# Mutating a nanobody against a Methylobacterium ferredoxin domain protein

The target is a (2Fe-2S) ferredoxin domain-containing protein from Methylobacterium, or possibly one domain of it: MASRSPARRTRNGHPDLAKHEKDTTVRTAKSGYSDIVLVCAKCTKRVGLKKDEIRGRLKREVKRRGLGGMTRVVSTGCLGPCPKRFVAVATSFSLSRNRIVLIDPEGNAEQALDTVYPPARRSE

The starting binder is a nanobody (VHH): QLQLVESGGGLVQAGGSLRLSCTASGSGYHMGWFRQGPGKEREFVAVILREDGSTYYVDSVKGRFTISRDNAKNTLYLQMNSLKSEDTAVYYCAAIRFSHNINIYWGKGTRVTVSS

Computed backbone of the complex, before any changes:
């Protein structure tokens, strides 16, 4: 479950996200991160791994690919699905489609991250 | 189509410096440098993020290399100081579109050779 913290309002020249006629402006700050990868710790333990094992694999591979500032990998509680042989993972992209990503705990870090963020078939 | 053109590579003595440049035909990407040494896989070197300009480096170059950009010129730089022989590689400019798919657009590369 993701929560959203509303930013406090300011008049320091930040772009106004609300329409100019009558909307209340929500205060925001810039972020380099484009996404968060939420890894179910209970699923990780259920498949016989230390609770941070899958998070660690994903984090190392994210860093190795130079993506460390673009997505953040964190542990979370239950995401709903709790399959016996897989570790449940969510991103904003998967959740926008009402999907939970299932990672094979016996794969390597590269396979795990490719499951979460598939390579594009062709560049556009 | 996005085009990336690197320049600034060459032969330099250990301890020396070089500045690499990469001109992009478009904007809106995270920009980075990767390198491929002889007999090695391409590895991440440095990235500068699109939105807030945060920078990240592989540990082996921290304190020696500085990534920067000039948004008005769509140009990415890599200042490389205190060069070592292990920095010898073809250096690639990269533009990264990060979404549910990760797209990386590559330049053709510029060769850096660090001699003893």
């Amino acid at each position: 479950m993701a929560s959203r913290s509303p930013a406090r309002r300011t008049r320091n020249g930040h772009p106004d996200l609300a329409k100019h006629e009558k909307d209340t402006t929500v205060r925001t700050a810039k972020s380099g991160y484009s996404d968060i990868v939420l890894v179910c710790a209970k699923c990780t333990k259920r498949v016989g791994l230390k609770k941070d094992e899958i998070r660690g694999r994903l984090k190392r591979e994210v860093k190795r690919r130079g993506l460390g500032g673009m997505t953040r990998v964190v542990s979370t509680g239950c995401l709903g699905p709790c399959p016996k042989r897989f570790v449940a993972v969510a991103t904003s992209f998967s959740l926008s489609r009402n999907r939970i990503v299932l990672i094979d705990p016996e794969g390597n870090a590269e396979q795990a991250l490719d499951t979460v963020y598939p390579p594009a078939r062709r560049s556009e | 189509q996005l085009q990336l053109v690197e320049s600034g590579g060459g032969l330099v003595q250990a301890g020396g410096s070089l500045r690499l440049s990469c001109t992009a035909s478009g904007s809106g990407y995270h920009m980075g440098w990767f390198r491929q040494g002889p007999g090695k896989e391409r590895e991440f070197v440095a990235v500068i993020l699109r939105e807030d300009g945060s920078t990240y480096y592989v540990d082996s170059v921290k304190g020696r290399f500085t990534i920067s950009r000039d948004n008005a010129k769509n140009t990415l730089y890599l200042q490389m100081n205190s060069l070592k022989s292990e920095d010898t590689a073809v250096y690639y400019c990269a533009a990264i579109r990060f979404s549910h798919n990760i797209n990386i657009y590559w330049g053709k590369g510029t060769r850096v050779t660090v001699s003893s």

The site is made largely of target loops, around Gly32 and Ser34, Gly66 to Met70, and Tyr117, with Thr71 on a strand and Phe93 on a helix. The nanobody meets it with its three binding loops, CDR1 to CDR3, and some framework. Numbering is sequential along each chain and follows no antibody scheme.

All structures here, and all verdicts on whether a mutation helps, harms or preserves binding, are computed rather than measured. Each candidate is built from and compared with the template, the best design so far.

(1) N103G greatly reduces predicted binding. The binder's Asn103, in CDR3, only grazes target Ala120, yet with glycine the nanobody cannot be placed reliably. So faint a contact explains little, and added loop flexibility may be the cause.

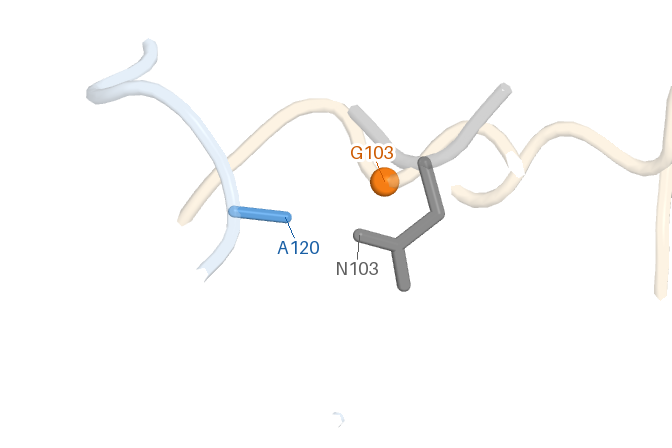
N103G beside target Ala120, with the old side chain in gray, the new in orange and the target's residues in blue. Throughout, dashed lines are the polar contacts of just the one model drawn; only those that persist from model to model count as bonds in the text.

(2) R97H is predicted to be about neutral, and the template stays. Neither arginine nor histidine at this CDR3 position keeps a lasting contact with the target, which probably explains the tolerance.

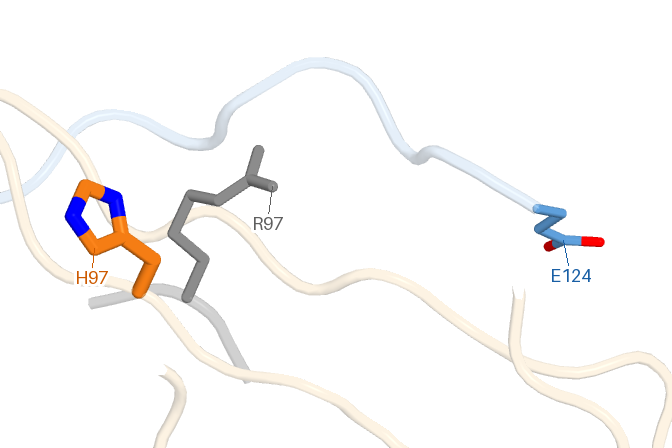
R97H with target Glu124.

(3) L49Y ranks lower. In CDR2, the binder's Leu49 rests against target Gly32, Gly69 and Met70, while the tyrosine version has no dependable binding arrangement. Glycines expose their backbone to close packing, and a compact leucine may fit there more easily than a long, rigid ring.

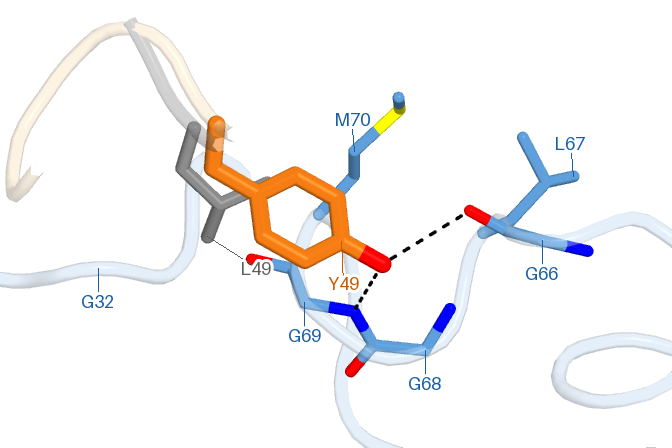
L49Y with target Gly32 and Gly66 through Met70.

(4) With I96P, predicted binding is far weaker. The binder's Ile96, early in CDR3, lies against target Met70, and the modelled complex becomes uncertain without it. Proline has less hydrophobic reach and restricts the backbone, either of which could be responsible.

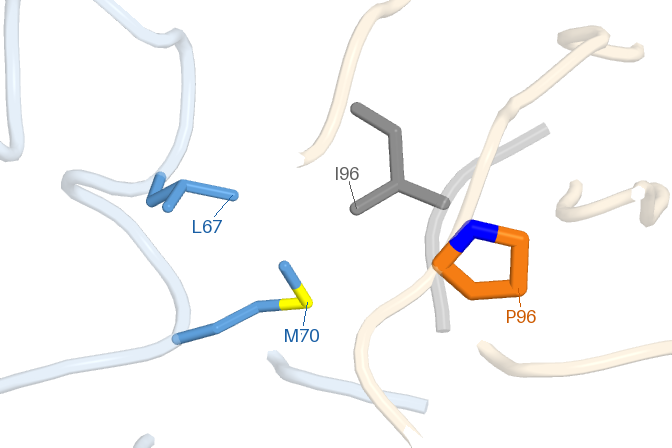
I96P with target Leu67 and Met70.

(5) S99P is predicted to be strongly deleterious. The binder's Ser99 only brushes target Phe93 and Tyr117, but the proline candidate finds no convincing fit. The cost plausibly lies in the shape of CDR3, since neighboring Phe98 must reach target Ser34, Leu67, Met70, Thr71, Phe93 and Tyr117.

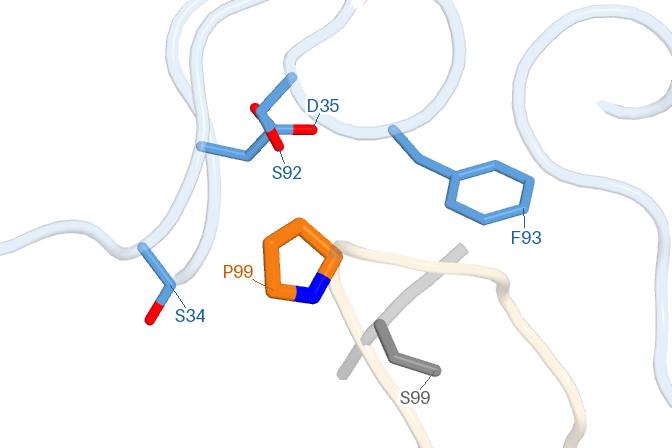
S99P with target Ser34, Asp35, Ser92 and Phe93.

(6) H100G improves predicted binding and becomes the template. The binder's His100 leans on target Phe93, whereas glycine only skims Phe93 and Arg97 of the target. Binder Phe98 also loses its packing with target Tyr117, as does binder Asn101 with target Ala120. These losses do not explain a gain, but glycine may let CDR3 turn with less strain.

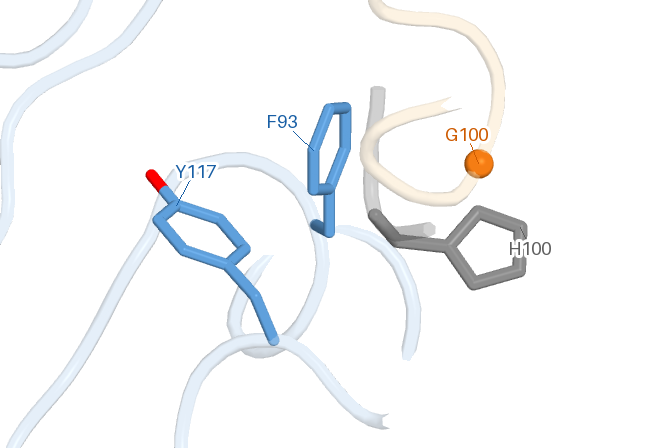
H100G with target Phe93 and Tyr117.

(7) I102T is expected to make a much weaker binder than the new template. The binder's Ile102, in CDR3, nestles against target Leu67 and Tyr117, and threonine leaves the docking in doubt. A smaller side chain bearing a hydroxyl probably covers this greasy patch poorly.

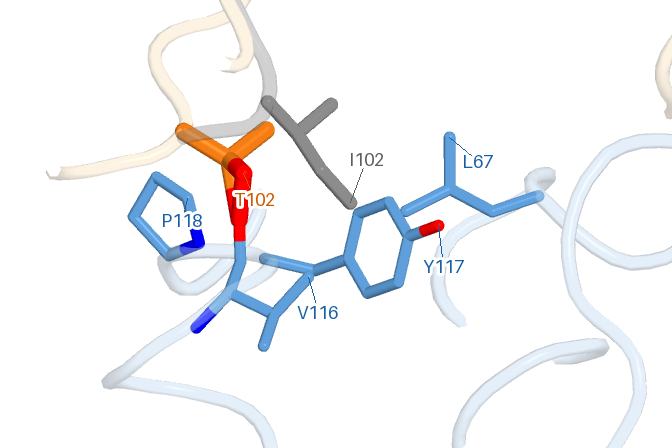
I102T with target Leu67, Val116, Tyr117 and Pro118.

(8) I102L leaves predicted binding essentially unchanged and is not carried forward. Leucine covers the same target residues, Leu67 and Tyr117. Elsewhere, binder Phe98 regains target Tyr117 while binder Leu49 loses target Gly32. Together with the threonine result, this suggests that hydrophobic bulk matters more here than exact branching.

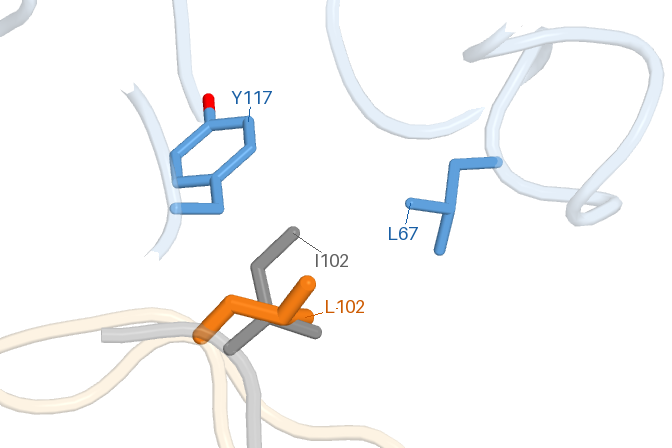
I102L with target Leu67 and Tyr117.

(9) Y56H ranks far lower. The binder's Tyr56, just past CDR2, lies against target Gly69, and so does histidine, so the contacts do not account for the drop. The larger tyrosine ring may simply cover the backbone better.

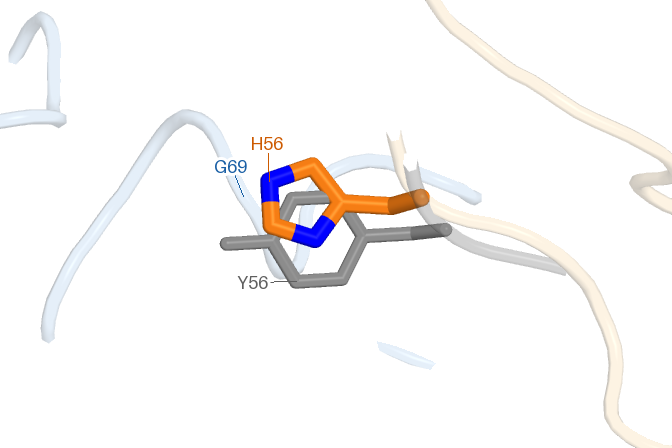
Y56H with target Gly69.

(10) Predicted binding is reduced by N101V. In the template's CDR3, Asn101 hydrogen-bonds to the backbone of target Pro118. Valine's side chain cannot do this, and it makes only glancing contact with target Pro118 and Ala120. The binder also loses the hydrogen bond from its His30 to target Ser34, and the packing of its Val47 and Ile96 against target Met70 and Leu67, respectively. Binder Phe98 picks up target Tyr117 and binder Ile102 gains a backbone-to-backbone hydrogen bond with target Ala120, but these apparently fail to compensate.

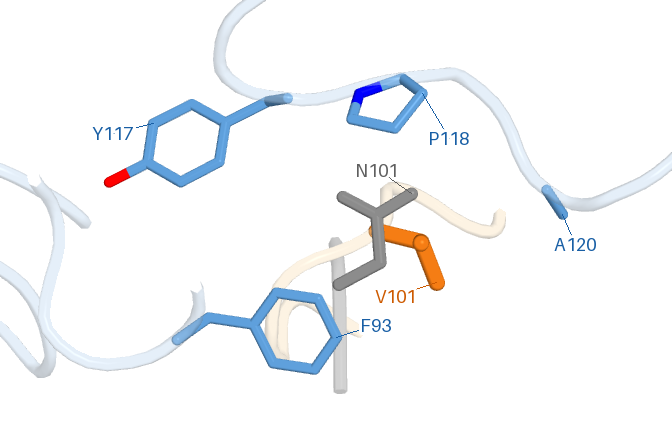
N101V with target Phe93, Tyr117, Pro118 and Ala120.

(11) E51Y is predicted to be deleterious. The binder's Glu51, in CDR2, uses its backbone to hydrogen-bond with target Lys30, whereas tyrosine merely grazes target Ser31. Binder Leu49 loses target Gly32, and binder Phe98 trades target Phe93 for Tyr117. Since tyrosine has the same backbone atoms, the lost bond suggests a shift of the loop.

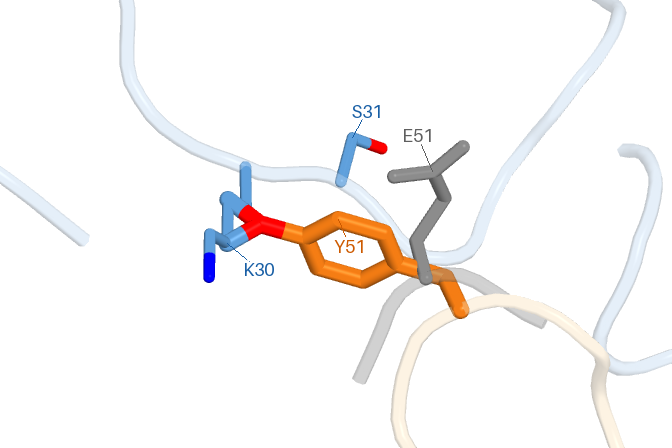
E51Y with target Lys30 and Ser31.

(12) H30D sharply reduces predicted binding. The binder's His30, in CDR1, both hydrogen-bonds to target Ser34 and presses against target Met70. With aspartate, no trustworthy complex emerges. A short, charged side chain is probably a poor partner for methionine and costly to bury.

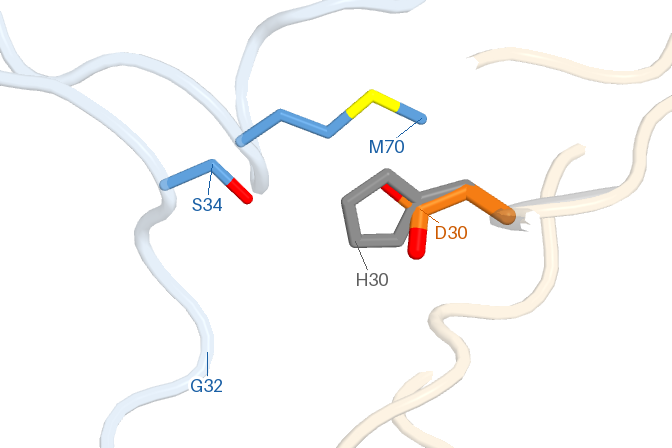
H30D overlaid on the template's pose, with target Gly32, Ser34 and Met70.

(13) L49Y, now on the template carrying H100G, again gives weaker predicted binding. This time tyrosine keeps leucine's packing with target Gly69 and Met70, drops Gly32, and hydrogen-bonds to the backbone of target Gly66 and Gly69. Binder Glu51 gains a salt bridge with target Lys30, and binder Phe98 reaches target Tyr117. However, the binder's His30 loses its bond to target Ser34, its Val47 leaves target Met70, and its Tyr56 leaves target Gly69. The ring seems to win new contacts at the expense of more useful ones.

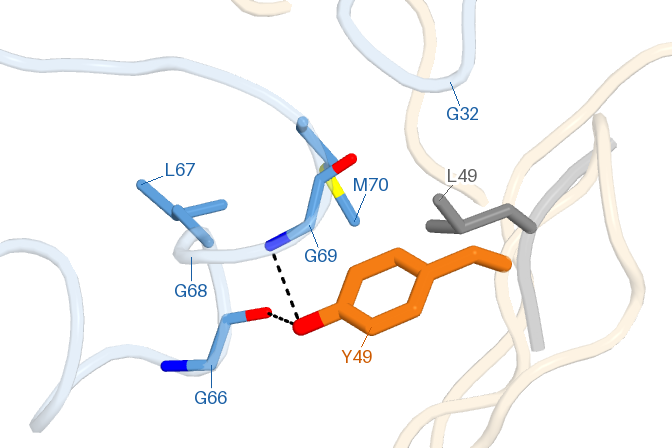
L49Y in the H100G background, with target Gly32 and Gly66 through Met70.

(14) F98N ranks far below the template. The binder's Phe98 sits among target Ser34, Asp35, Met70 and Phe93, bridging separate stretches of the chain. Asparagine yields no reliable placement, probably because it is too small and polar to span them.

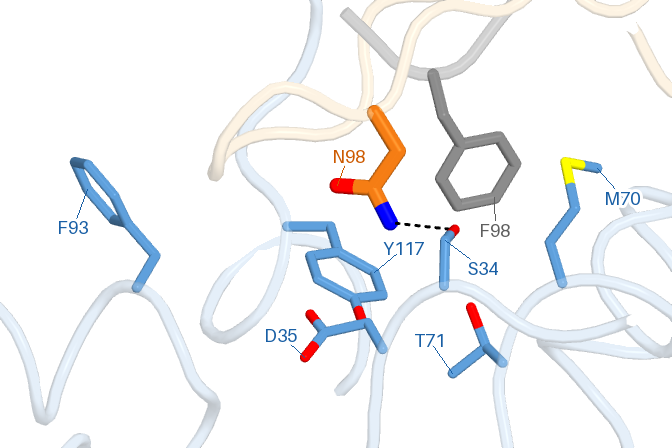
F98N with target Ser34, Asp35, Met70, Thr71, Phe93 and Tyr117.

(15) F98Y is predicted to be beneficial and joins H100G in the template. Tyrosine preserves the ring's packing against target Ser34, Asp35, Met70 and Phe93 and adds a hydrogen bond to target Thr71. The new hydroxyl is the likely source of the gain, finding a polar partner without sacrificing the existing fit.

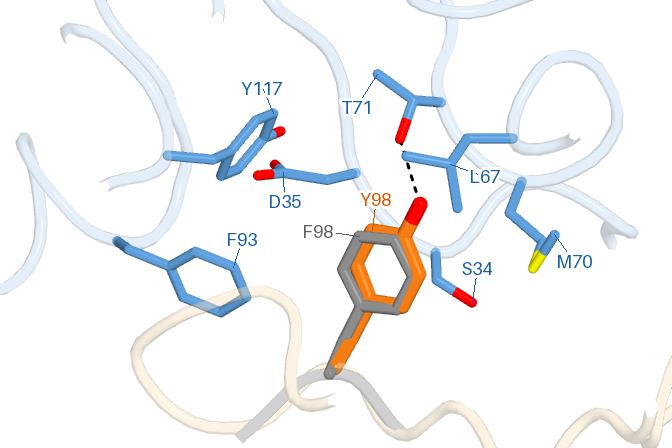
F98Y with target Ser34, Asp35, Leu67, Met70, Thr71, Phe93 and Tyr117.

(16) The H30W candidate is expected to be a far weaker binder. Histidine's bond to target Ser34 and contact with Met70 give way to an uncertain complex. Tryptophan may be too bulky, and alongside aspartate it suggests a need for a small ring that can hydrogen-bond.

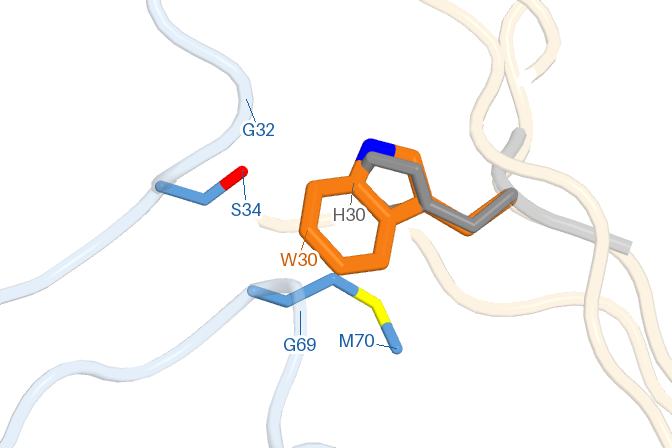
H30W overlaid on the template's pose, with target Gly32, Ser34, Gly69 and Met70.

(17) Y98D greatly weakens predicted binding. It removes the ring that packs between target Met70 and Phe93, along with the hydroxyl that reaches Thr71, and the model settles on no clear binding mode. Aspartate would also bring a negative charge near target Asp35, which may add repulsion.

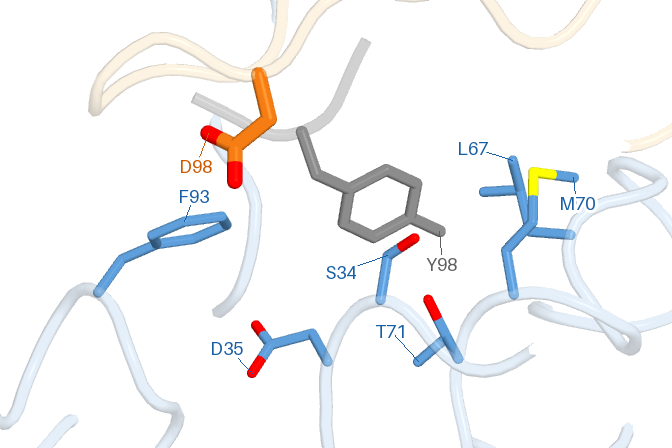
Y98D overlaid on the template's pose, with target Ser34, Asp35, Leu67, Met70, Thr71 and Phe93.

(18) Y98V ranks much lower. Valine still touches target Ser34 and Met70, but loses Asp35, Phe93 and the hydrogen bond to Thr71. The binder's Val47 and Ile96 also come away from target Met70 and Leu67, respectively. Hydrophobic character alone appears insufficient without the reach of an aromatic ring.

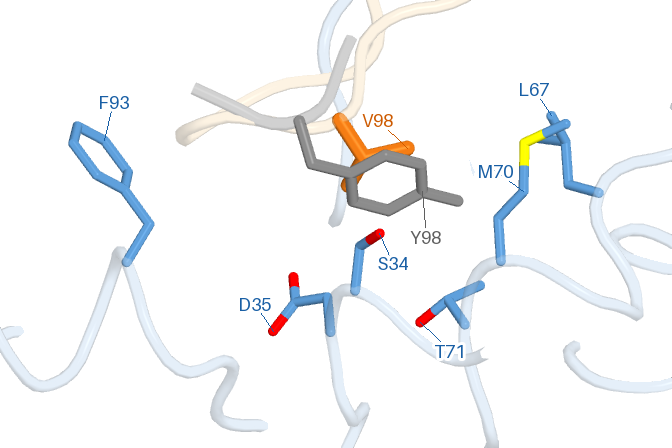
Y98V with target Ser34, Asp35, Leu67, Met70, Thr71 and Phe93.

The best design overall carries H100G and F98Y. It ranks far higher than the starting nanobody, and its interface is predicted with confidence.

Final sequence: QLQLVESGGGLVQAGGSLRLSCTASGSGYHMGWFRQGPGKEREFVAVILREDGSTYYVDSVKGRFTISRDNAKNTLYLQMNSLKSEDTAVYYCAAIRYSGNINIYWGKGTRVTVSS

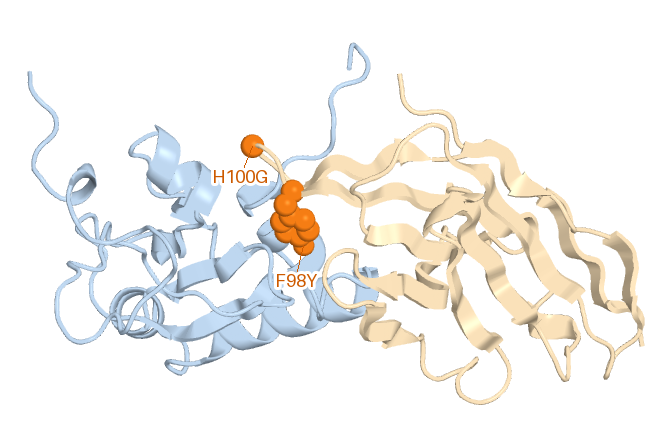
The whole final complex, with the target in pale blue, the binder in pale orange and the side chains that differ from the start as orange spheres.

The predictions favor a binder that surrounds target Met70, here with its His30, Val47, Leu49, Ile96 and Tyr98. Binder position 98 does best with an aromatic ring, especially a tyrosine that also bonds to target Thr71. Among the residues tried, the models prefer histidine at 30 for its mix of packing and hydrogen bonding, and leucine at 49 and tyrosine at 56 against target Gly69. In CDR3 they favor glycine over histidine at 100, asparagine at 101 to reach the backbone of target Pro118, and isoleucine or leucine at 102 to cover target Leu67 and Tyr117.

The same predictions argue against proline at binder positions 96 and 99, glycine at 103, tyrosine at 49 or 51, aspartate or tryptophan at 30, small side chains at 98 and a small polar one at 102. More contacts do not guarantee stronger predicted binding: an added hydrogen bond appears most useful when the surrounding fit stays intact.